A nanobody against a nuclear transport factor 2 family protein

The target is a nuclear transport factor 2 family protein from the Terrabacteria group, possibly a single domain of it. The site combines loops, strands and helical segments, and mixes prolines and hydrophobic side chains with charged ones.

Target sequence: MTTEQAMKAALQHYIDGFNAGDAEAILSLFAEHATLEDPVGGPVREGRQAISEFCQRATASGAKLTLVAPITGSHSNAAAMAFIADTVRNGKRVNIQAIDVMTFDDSGKIASMRAYWGPEDLKIL

Starting nanobody (VHH): QVQLQESGGGLVQAGGSLRLSCAASGSISSNNMWTWYRQAPGKQREWVATMYPAEITEYASSVEGRFTLSRDNAKNTVYLQMNSLKPEDTAVYYCNLVYGGRKYWGQGTQVTVSS

Co-folded model of the target and the binder:
Amino acid sequence: MTTEQAMKAALQHYIDGFNAGDAEAILSLFAEHATLEDPVGGPVREGRQAISEFCQRATASGAKLTLVAPITGSHSNAAAMAFIADTVRNGKRVNIQAIDVMTFDDSGKIASMRAYWGPEDLKIL
Amino acid sequence: QVQLQESGGGLVQAGGSLRLSCAASGSISSNNMWTWYRQAPGKQREWVATMYPAEITEYASSVEGRFTLSRDNAKNTVYLQMNSLKPEDTAVYYCNLVYGGRKYWGQGTQVTVSS
């Protein structure tokens, strides 16, 4: 069983990992067979290799994540956060407003992550 | 309502190039997301590349630097330029469009890279 505090800490570690450019720290938060869907409606990455490649790309782009509200728990095995991601893609400064929802397995690892952002939530700066 | 048609596949020697096209029929706006996937026989479908609005692109590590996405808005078409092809790139390539809250798939186009 994972606690609300442990789930919130994991989401904070996710942010801290991106901001430090530490792809291995981020990957370590995920369960072996976890899924990652970013954005929702796009490709679903399954398992550690696919998630590792996502983490490597995102940290290599220099993504910086800033919370826009406190991390939010639930009455179950899930927690969520709202943030702005600033990054550089194709030589362009990109700002994405997103909400990540994560579920956790009994060991406290992320079992699934879904990032909500649509066409209007992505802006070129 | 929207139908996708891939084209441009074929047989090519290793080191060669191909350009895949995915054309959408019907009226679509620029607020869309295009993704190429590929599937080799006996393997799971693999993500290749995604084009987000405003031509922001993202590539799988196995193809980055070799494959390039582009689009022609007047033709409602996205292109995948594939350079420095390897036998490992042999697969059926599928185009996916996410538009208006719906997903659309093409039928796929075969790419075969011989050594």
């Amino acid at each position: 069983m994972t606690t609300e505090q442990a789930m919130k800490a994991a989401l904070q570690h996710y942010i801290d990992g991106f901001n430090a450019g530490d792809a291995e720290a981020i990957l370590s938060l995920f369960a072996e067979h976890a899924t990652l869907e970013d954005p929702v409606g796009g490709p679903v990455r399954e398992g550690r290799q696919a998630i590792s490649e996502f983490c490597q790309r995102a940290t290599a782009s220099g993504a910086k994540l800033t919370l826009v509200a406190p991390i939010t728990g639930s009455h179950s095995n899930a927690a969520a956060m709202a943030f702005i991601a600033d990054t550089v893609r194709n030589g362009k400064r990109v700002n994405i407003q997103a909400i990540d929802v994560m579920t956790f397995d009994d060991s406290g690892k992320i079992a699934s992550m879904r990032a909500y952002w649509g066409p209007e939530d992505l802006k070129i700066l | 309502q929207v139908q996708l048609q891939e084209s441009g596949g074929g047989l090519v020697q290793a080191g060669g190039s191909l350009r895949l096209s995915c054309a959408a029929s019907g009226s679509i706006s620029s607020n869309n997301m295009w993704t190429w996937y590929r599937q080799a026989p006996g393997k799971q479908r693999e993500w290749v590349a995604t084009m987000y609005p405003a031509e922001i692109t993202e590539y799988a590590s196995s193809v980055e630097g070799r494959f390039t996405l582009s689009r022609d808005n007047a033709k409602n078409t996205v292109y995948l330029q594939m350079n420095s092809l390897k036998p490992e790139d042999t697969a059926v390539y599928y185009c996916n469009l996410v538009y208006g809250g719906r997903k659309y798939w093409g039928q796929g186009t075969q790419v075969t890279v011989s050594s």

Numbering runs sequentially along each chain, with no antibody scheme. Every structure and every effect on binding described here is computed, not measured.

At the start, the nanobody's CDR2 lies across target P39, R89, N90, K92, V94, W117 and I124 and reaches target R45 and R57. CDR1 meets target P39, G42 and P119, framework Y37 and W47 rest on target P43, and K103 of CDR3 touches target G41. Mutations are all in the nanobody, and each variant is compared with the parent sequence, the best design so far.

For T57G, in CDR2, the predicted verdict is an impaired binder. Threonine hydrogen-bonds to target N90 through backbone and side chain, while glycine keeps only the backbone bond. Nanobody A54 also loses its backbone bond to target K92, so the added flexibility may unsettle the loop.

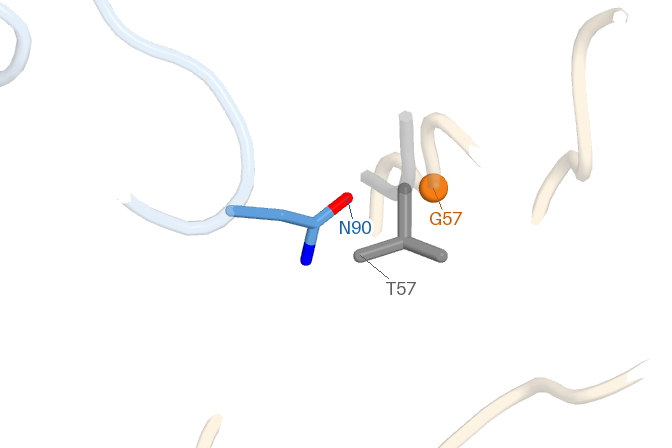
T57G beside target N90, with the old side chain gray, the new one orange and target residues blue. Here and below, any dashes link polar atoms that lie close in one sampled model; the text counts only contacts that most of the models share.

For binding to the target, I56Y is predicted to be very harmful. This CDR2 isoleucine sits against target R89, V94 and I124, and with tyrosine the complex cannot be placed reliably. The ring is probably too bulky for that space.

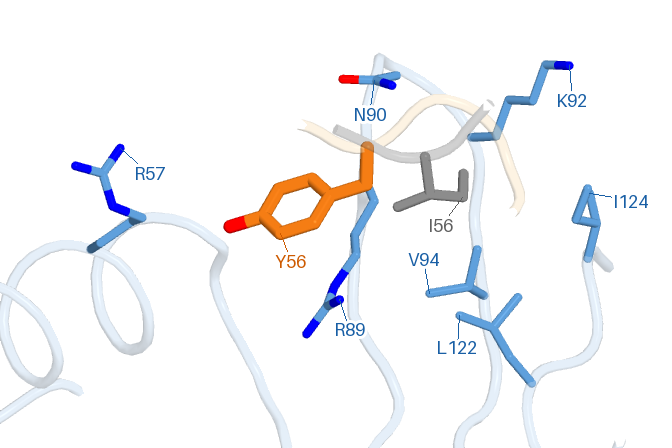
I56Y with target R89, V94, I124 and their neighbors.

The CDR2 pair A54E/E58V strongly destabilizes the modelled complex. In the parent, A54 touches target I124 and bonds to K92 through the backbone, while E58 forms salt bridges with target R45 and R57. No dependable pose emerges. Either placing a charge by the isoleucine or removing one from the arginines could be responsible.

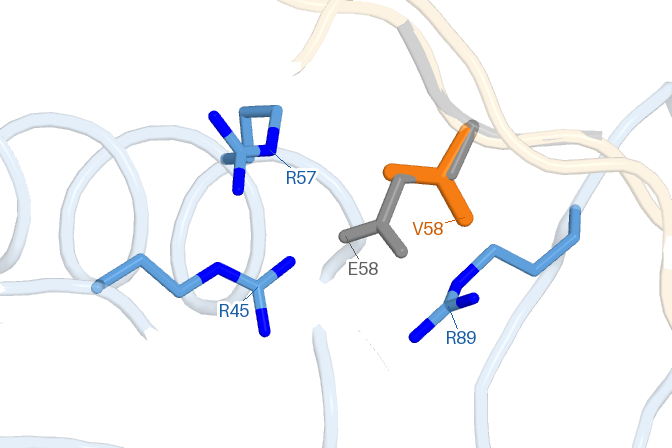
E58V laid onto the parent's pose, with target R45, R57 and R89.

With I56T/Y59V, the predicted interaction is badly undermined. Threonine puts a smaller, polar group where isoleucine meets target V94 and I124, and valine replaces a CDR2 tyrosine that only grazes target R57. The geometry becomes uncertain. I suspect position 56, which has more contact to lose, but the effects cannot be separated.

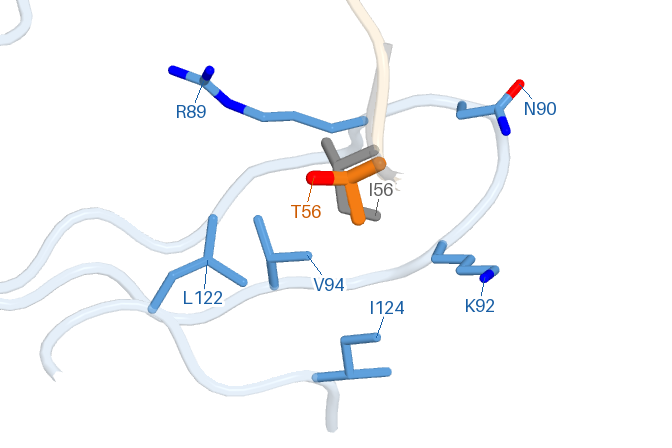
I56T with target R89, V94, I124 and their neighbors.

The A54T variant is expected to bind far more weakly than the parent. Alanine's methyl lies against target I124, and threonine yields no trustworthy pose. A hydroxyl and a branch right beside the backbone may suit this turn and its hydrophobic neighbor poorly.

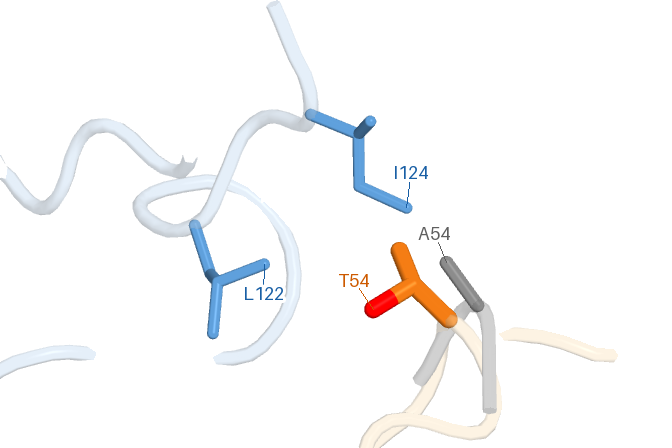
A54T beside target L122 and I124.

In the model, T57I probably impairs recognition of the target. Isoleucine keeps threonine's branching but lacks the hydroxyl that bonds to target N90, and its complex is poorly defined. Branching alone does not seem enough here.

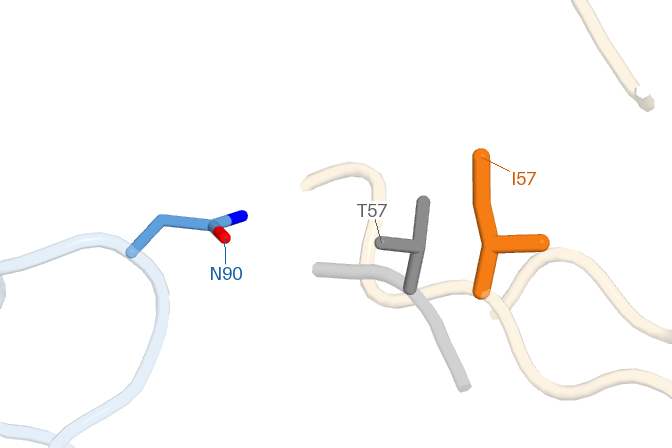
T57I beside target N90.

For T57V/E58L, the computed verdict is a severely impaired binder. Neither hydrophobic replacement can make the parent's polar side-chain contacts, to target N90 from position 57 and to R45 and R57 from position 58. No reliable arrangement is found, and the blame cannot be divided.

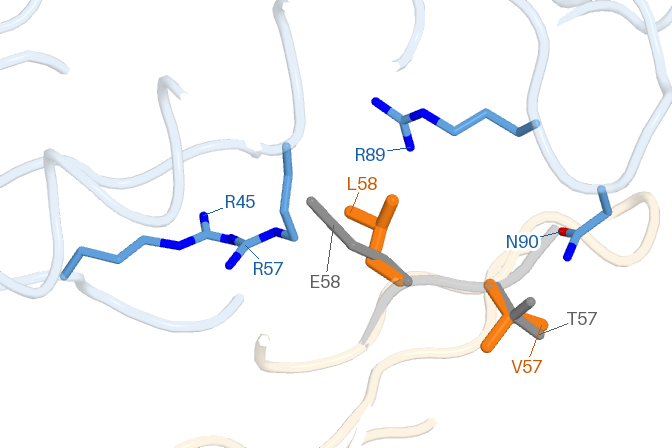
T57V/E58L laid onto the parent's pose, with target R45, R57, R89 and N90.

I56A is predicted to be very harmful to binding. A methyl is unlikely to span target R89, V94 and I124 as isoleucine does, and the nanobody finds no settled position. Together with the tyrosine result, this suggests a hydrophobic niche that needs filling but has little room to spare.

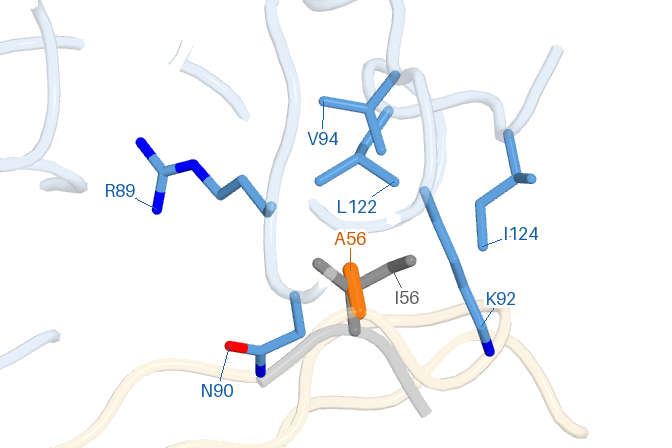
I56A with target R89, V94, I124 and their neighbors.

Y52N greatly destabilizes the predicted complex. This CDR2 tyrosine rests against target P39 and W117, both good partners for an aromatic ring. The small, polar asparagine gives no credible pose, presumably because it cannot supply that surface.

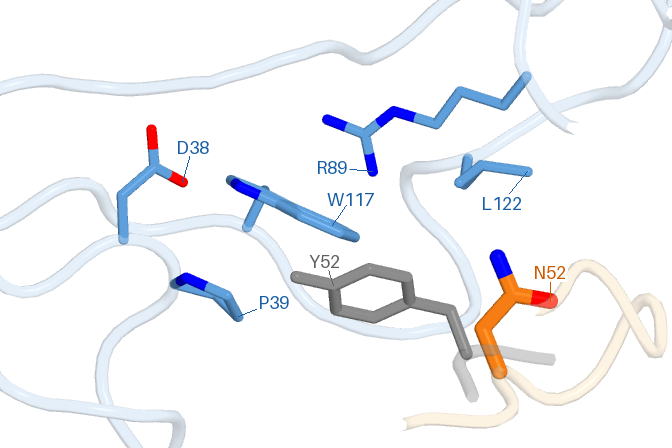
Y52N with target D38, P39, R89, W117 and L122.

With N31M, in CDR1, the modelled interaction is reinforced. Asparagine touches target P119, while methionine keeps that contact and extends to E120. The longer, nonpolar chain plausibly covers more of the proline and the aliphatic part of the glutamate. N31M joins the parent sequence.

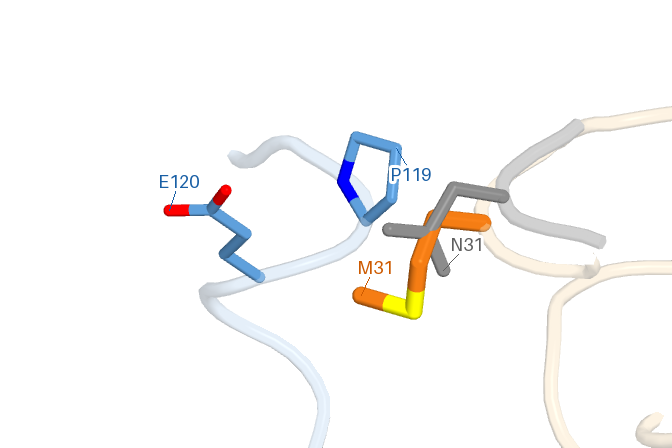
N31M beside target P119 and E120.

The M33A/Y52K variant is expected to bind much more weakly than this new parent. M33 of CDR1 covers target P39 and G42, and Y52 covers P39 and W117. The pose becomes unreliable, perhaps because the proline loses both partners at once, though either mutation might suffice.

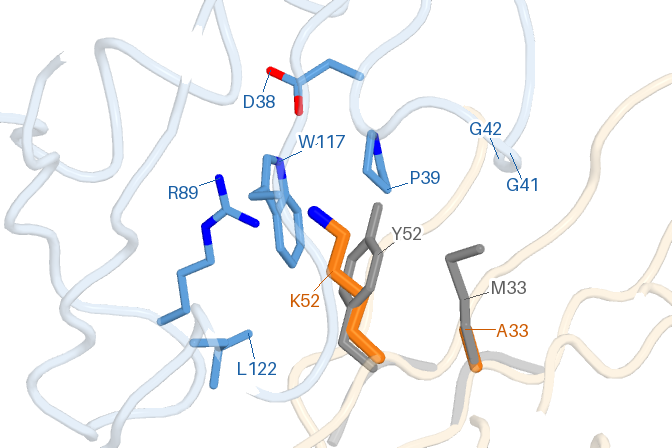
M33A/Y52K laid onto the parent's pose, with target P39, G42, W117 and their neighbors.

According to the model, T57D probably impairs recognition. Aspartate retains threonine's backbone and side-chain hydrogen bonds to target N90, so the contacts do not explain the loss. The cost of partly burying a charge is one possibility.

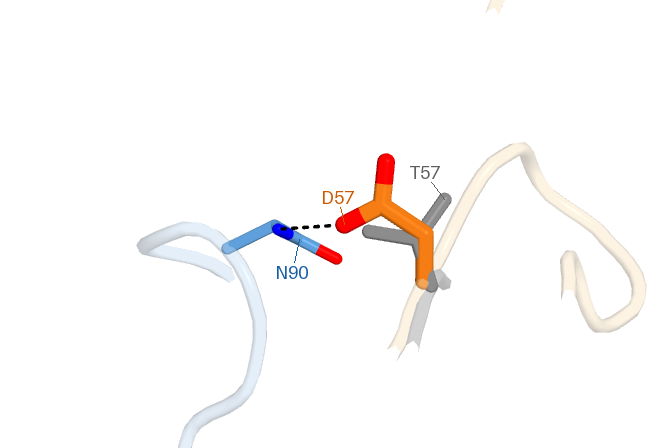
T57D beside target N90.

For Y52L, the predicted verdict is an impaired binder. Leucine still touches target P39 and W117, while nanobody E58 trades its salt bridge with target R57 for one with R89. An aliphatic side chain can evidently reach these partners, but may match them less well than a flat ring.

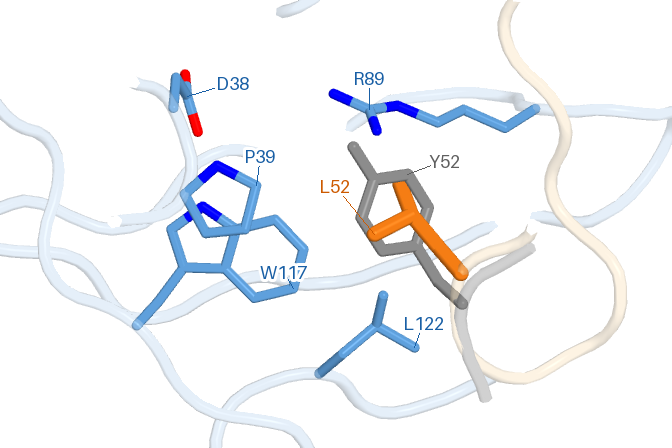
Y52L with target D38, P39, R89, W117 and L122.

For binding, Y52W is computed to be very harmful. Although tryptophan is aromatic, it gives no dependable pose to compare with tyrosine's fit against target P39 and W117. Its fused rings are probably too large.

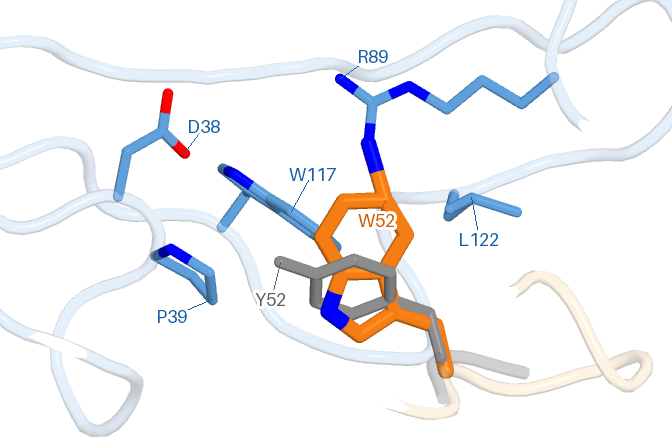
Y52W with target D38, P39, R89, W117 and L122.

Y52H leaves the predicted stability of the complex about unchanged. Histidine keeps target P39 and W117 and adds L122. Elsewhere, nanobody E58 exchanges target R45 for R89, and nanobody S61 loses a hydrogen bond to target E53. A single aromatic ring seems to be what this position prefers. With no clear gain, the parent keeps tyrosine.

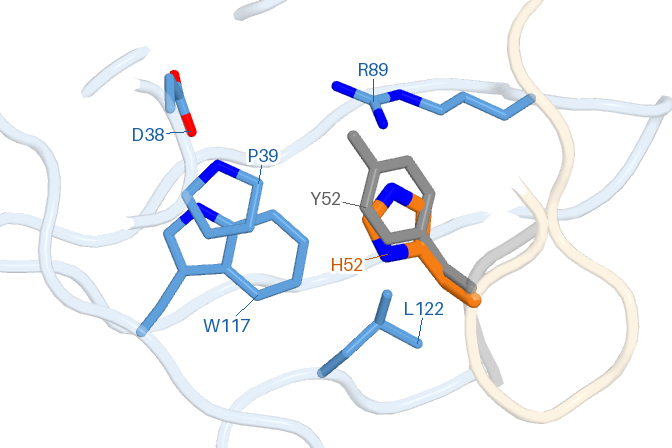
Y52H with target D38, P39, R89, W117 and L122.

With T50S/Y59F, both in CDR2, the predicted interaction is severely undermined. Serine, like threonine, only brushes target P43. Phenylalanine gains a backbone hydrogen bond to target R57, which tyrosine merely grazed, while nanobody M33 loses contact with target G42. These modest shifts do not account for so large a drop, and neither mutation is tested alone.

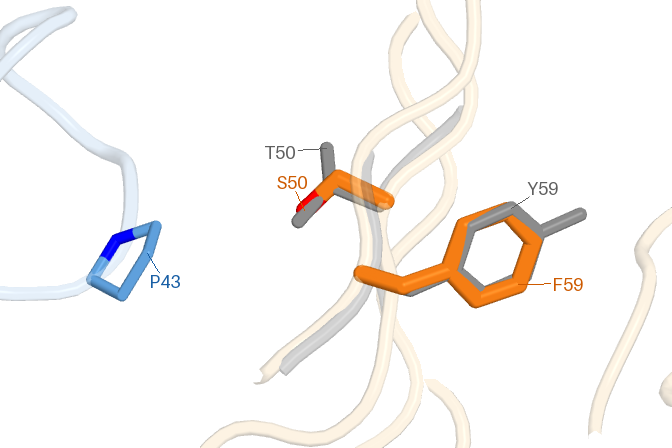
T50S/Y59F, with target P43 drawn.

The A54G variant is expected to bind more strongly than the parent. Glycine gives up alanine's contact with target I124 but keeps the backbone bond to K92. Lost contact does not explain a gain, though glycine may let the turn relax. A54G is carried forward.

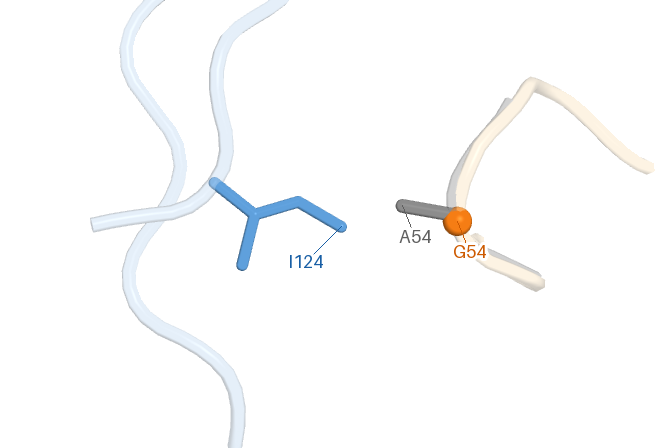
A54G beside target I124.

In the model, G54L/Y59Q probably enhances recognition further. Leucine preserves the backbone bond to target K92 and lies along L122, K123 and I124. Glutamine makes a backbone hydrogen bond to target R57, which tyrosine scarcely reached, and nanobody E58 gains packing against that arginine. Unlike threonine, leucine is nonpolar and branches farther from the backbone, which may let it fit. Neither mutation can take sole credit, and a similar bond to R57 appears in the much poorer T50S/Y59F. Both mutations are kept.

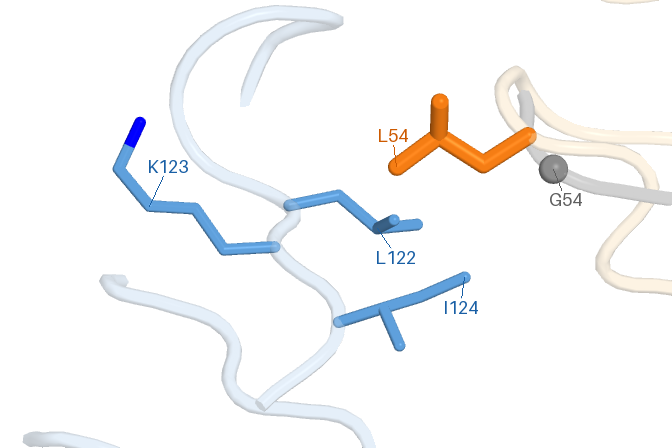
G54L beside target L122, K123 and I124.

The best design overall is therefore N31M/A54L/Y59Q relative to the start. It is predicted to bind far better, with a confidently modelled interface.

Final sequence: QVQLQESGGGLVQAGGSLRLSCAASGSISSMNMWTWYRQAPGKQREWVATMYPLEITEQASSVEGRFTLSRDNAKNTVYLQMNSLKPEDTAVYYCNLVYGGRKYWGQGTQVTVSS

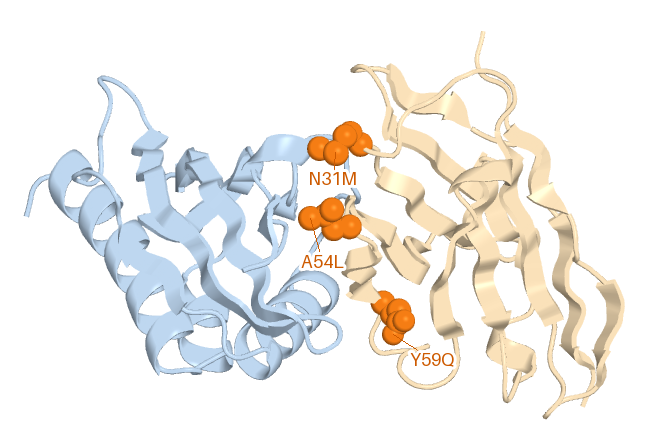
The final complex, with the target pale blue, the nanobody pale orange and side chains that differ from the start as orange spheres.

The predictions favor a binder whose CDR2 carries most of the interface. They favor a single aromatic ring, tyrosine or histidine, at 52 against target P39 and W117, isoleucine at 56 against target R89, V94 and I124, and threonine at 57 bonding to target N90. Glutamate at 58 complements target R45 and R57, although it is never replaced alone. Position 54 keeps its backbone bond to target K92 and does well as glycine or, alongside Q59, as leucine reaching target L122 to I124. In CDR1, methionine at 31 suits target P119 and E120, while M33 and framework Y37 and W47 cover the target loop from P39 to P43.

The predictions disfavor much larger or smaller side chains at 56, tryptophan, asparagine or leucine at 52, threonine at 54, and glycine, isoleucine or aspartate at 57. They also argue against the paired changes that strip the charge from 58, and against even the mild-looking T50S/Y59F.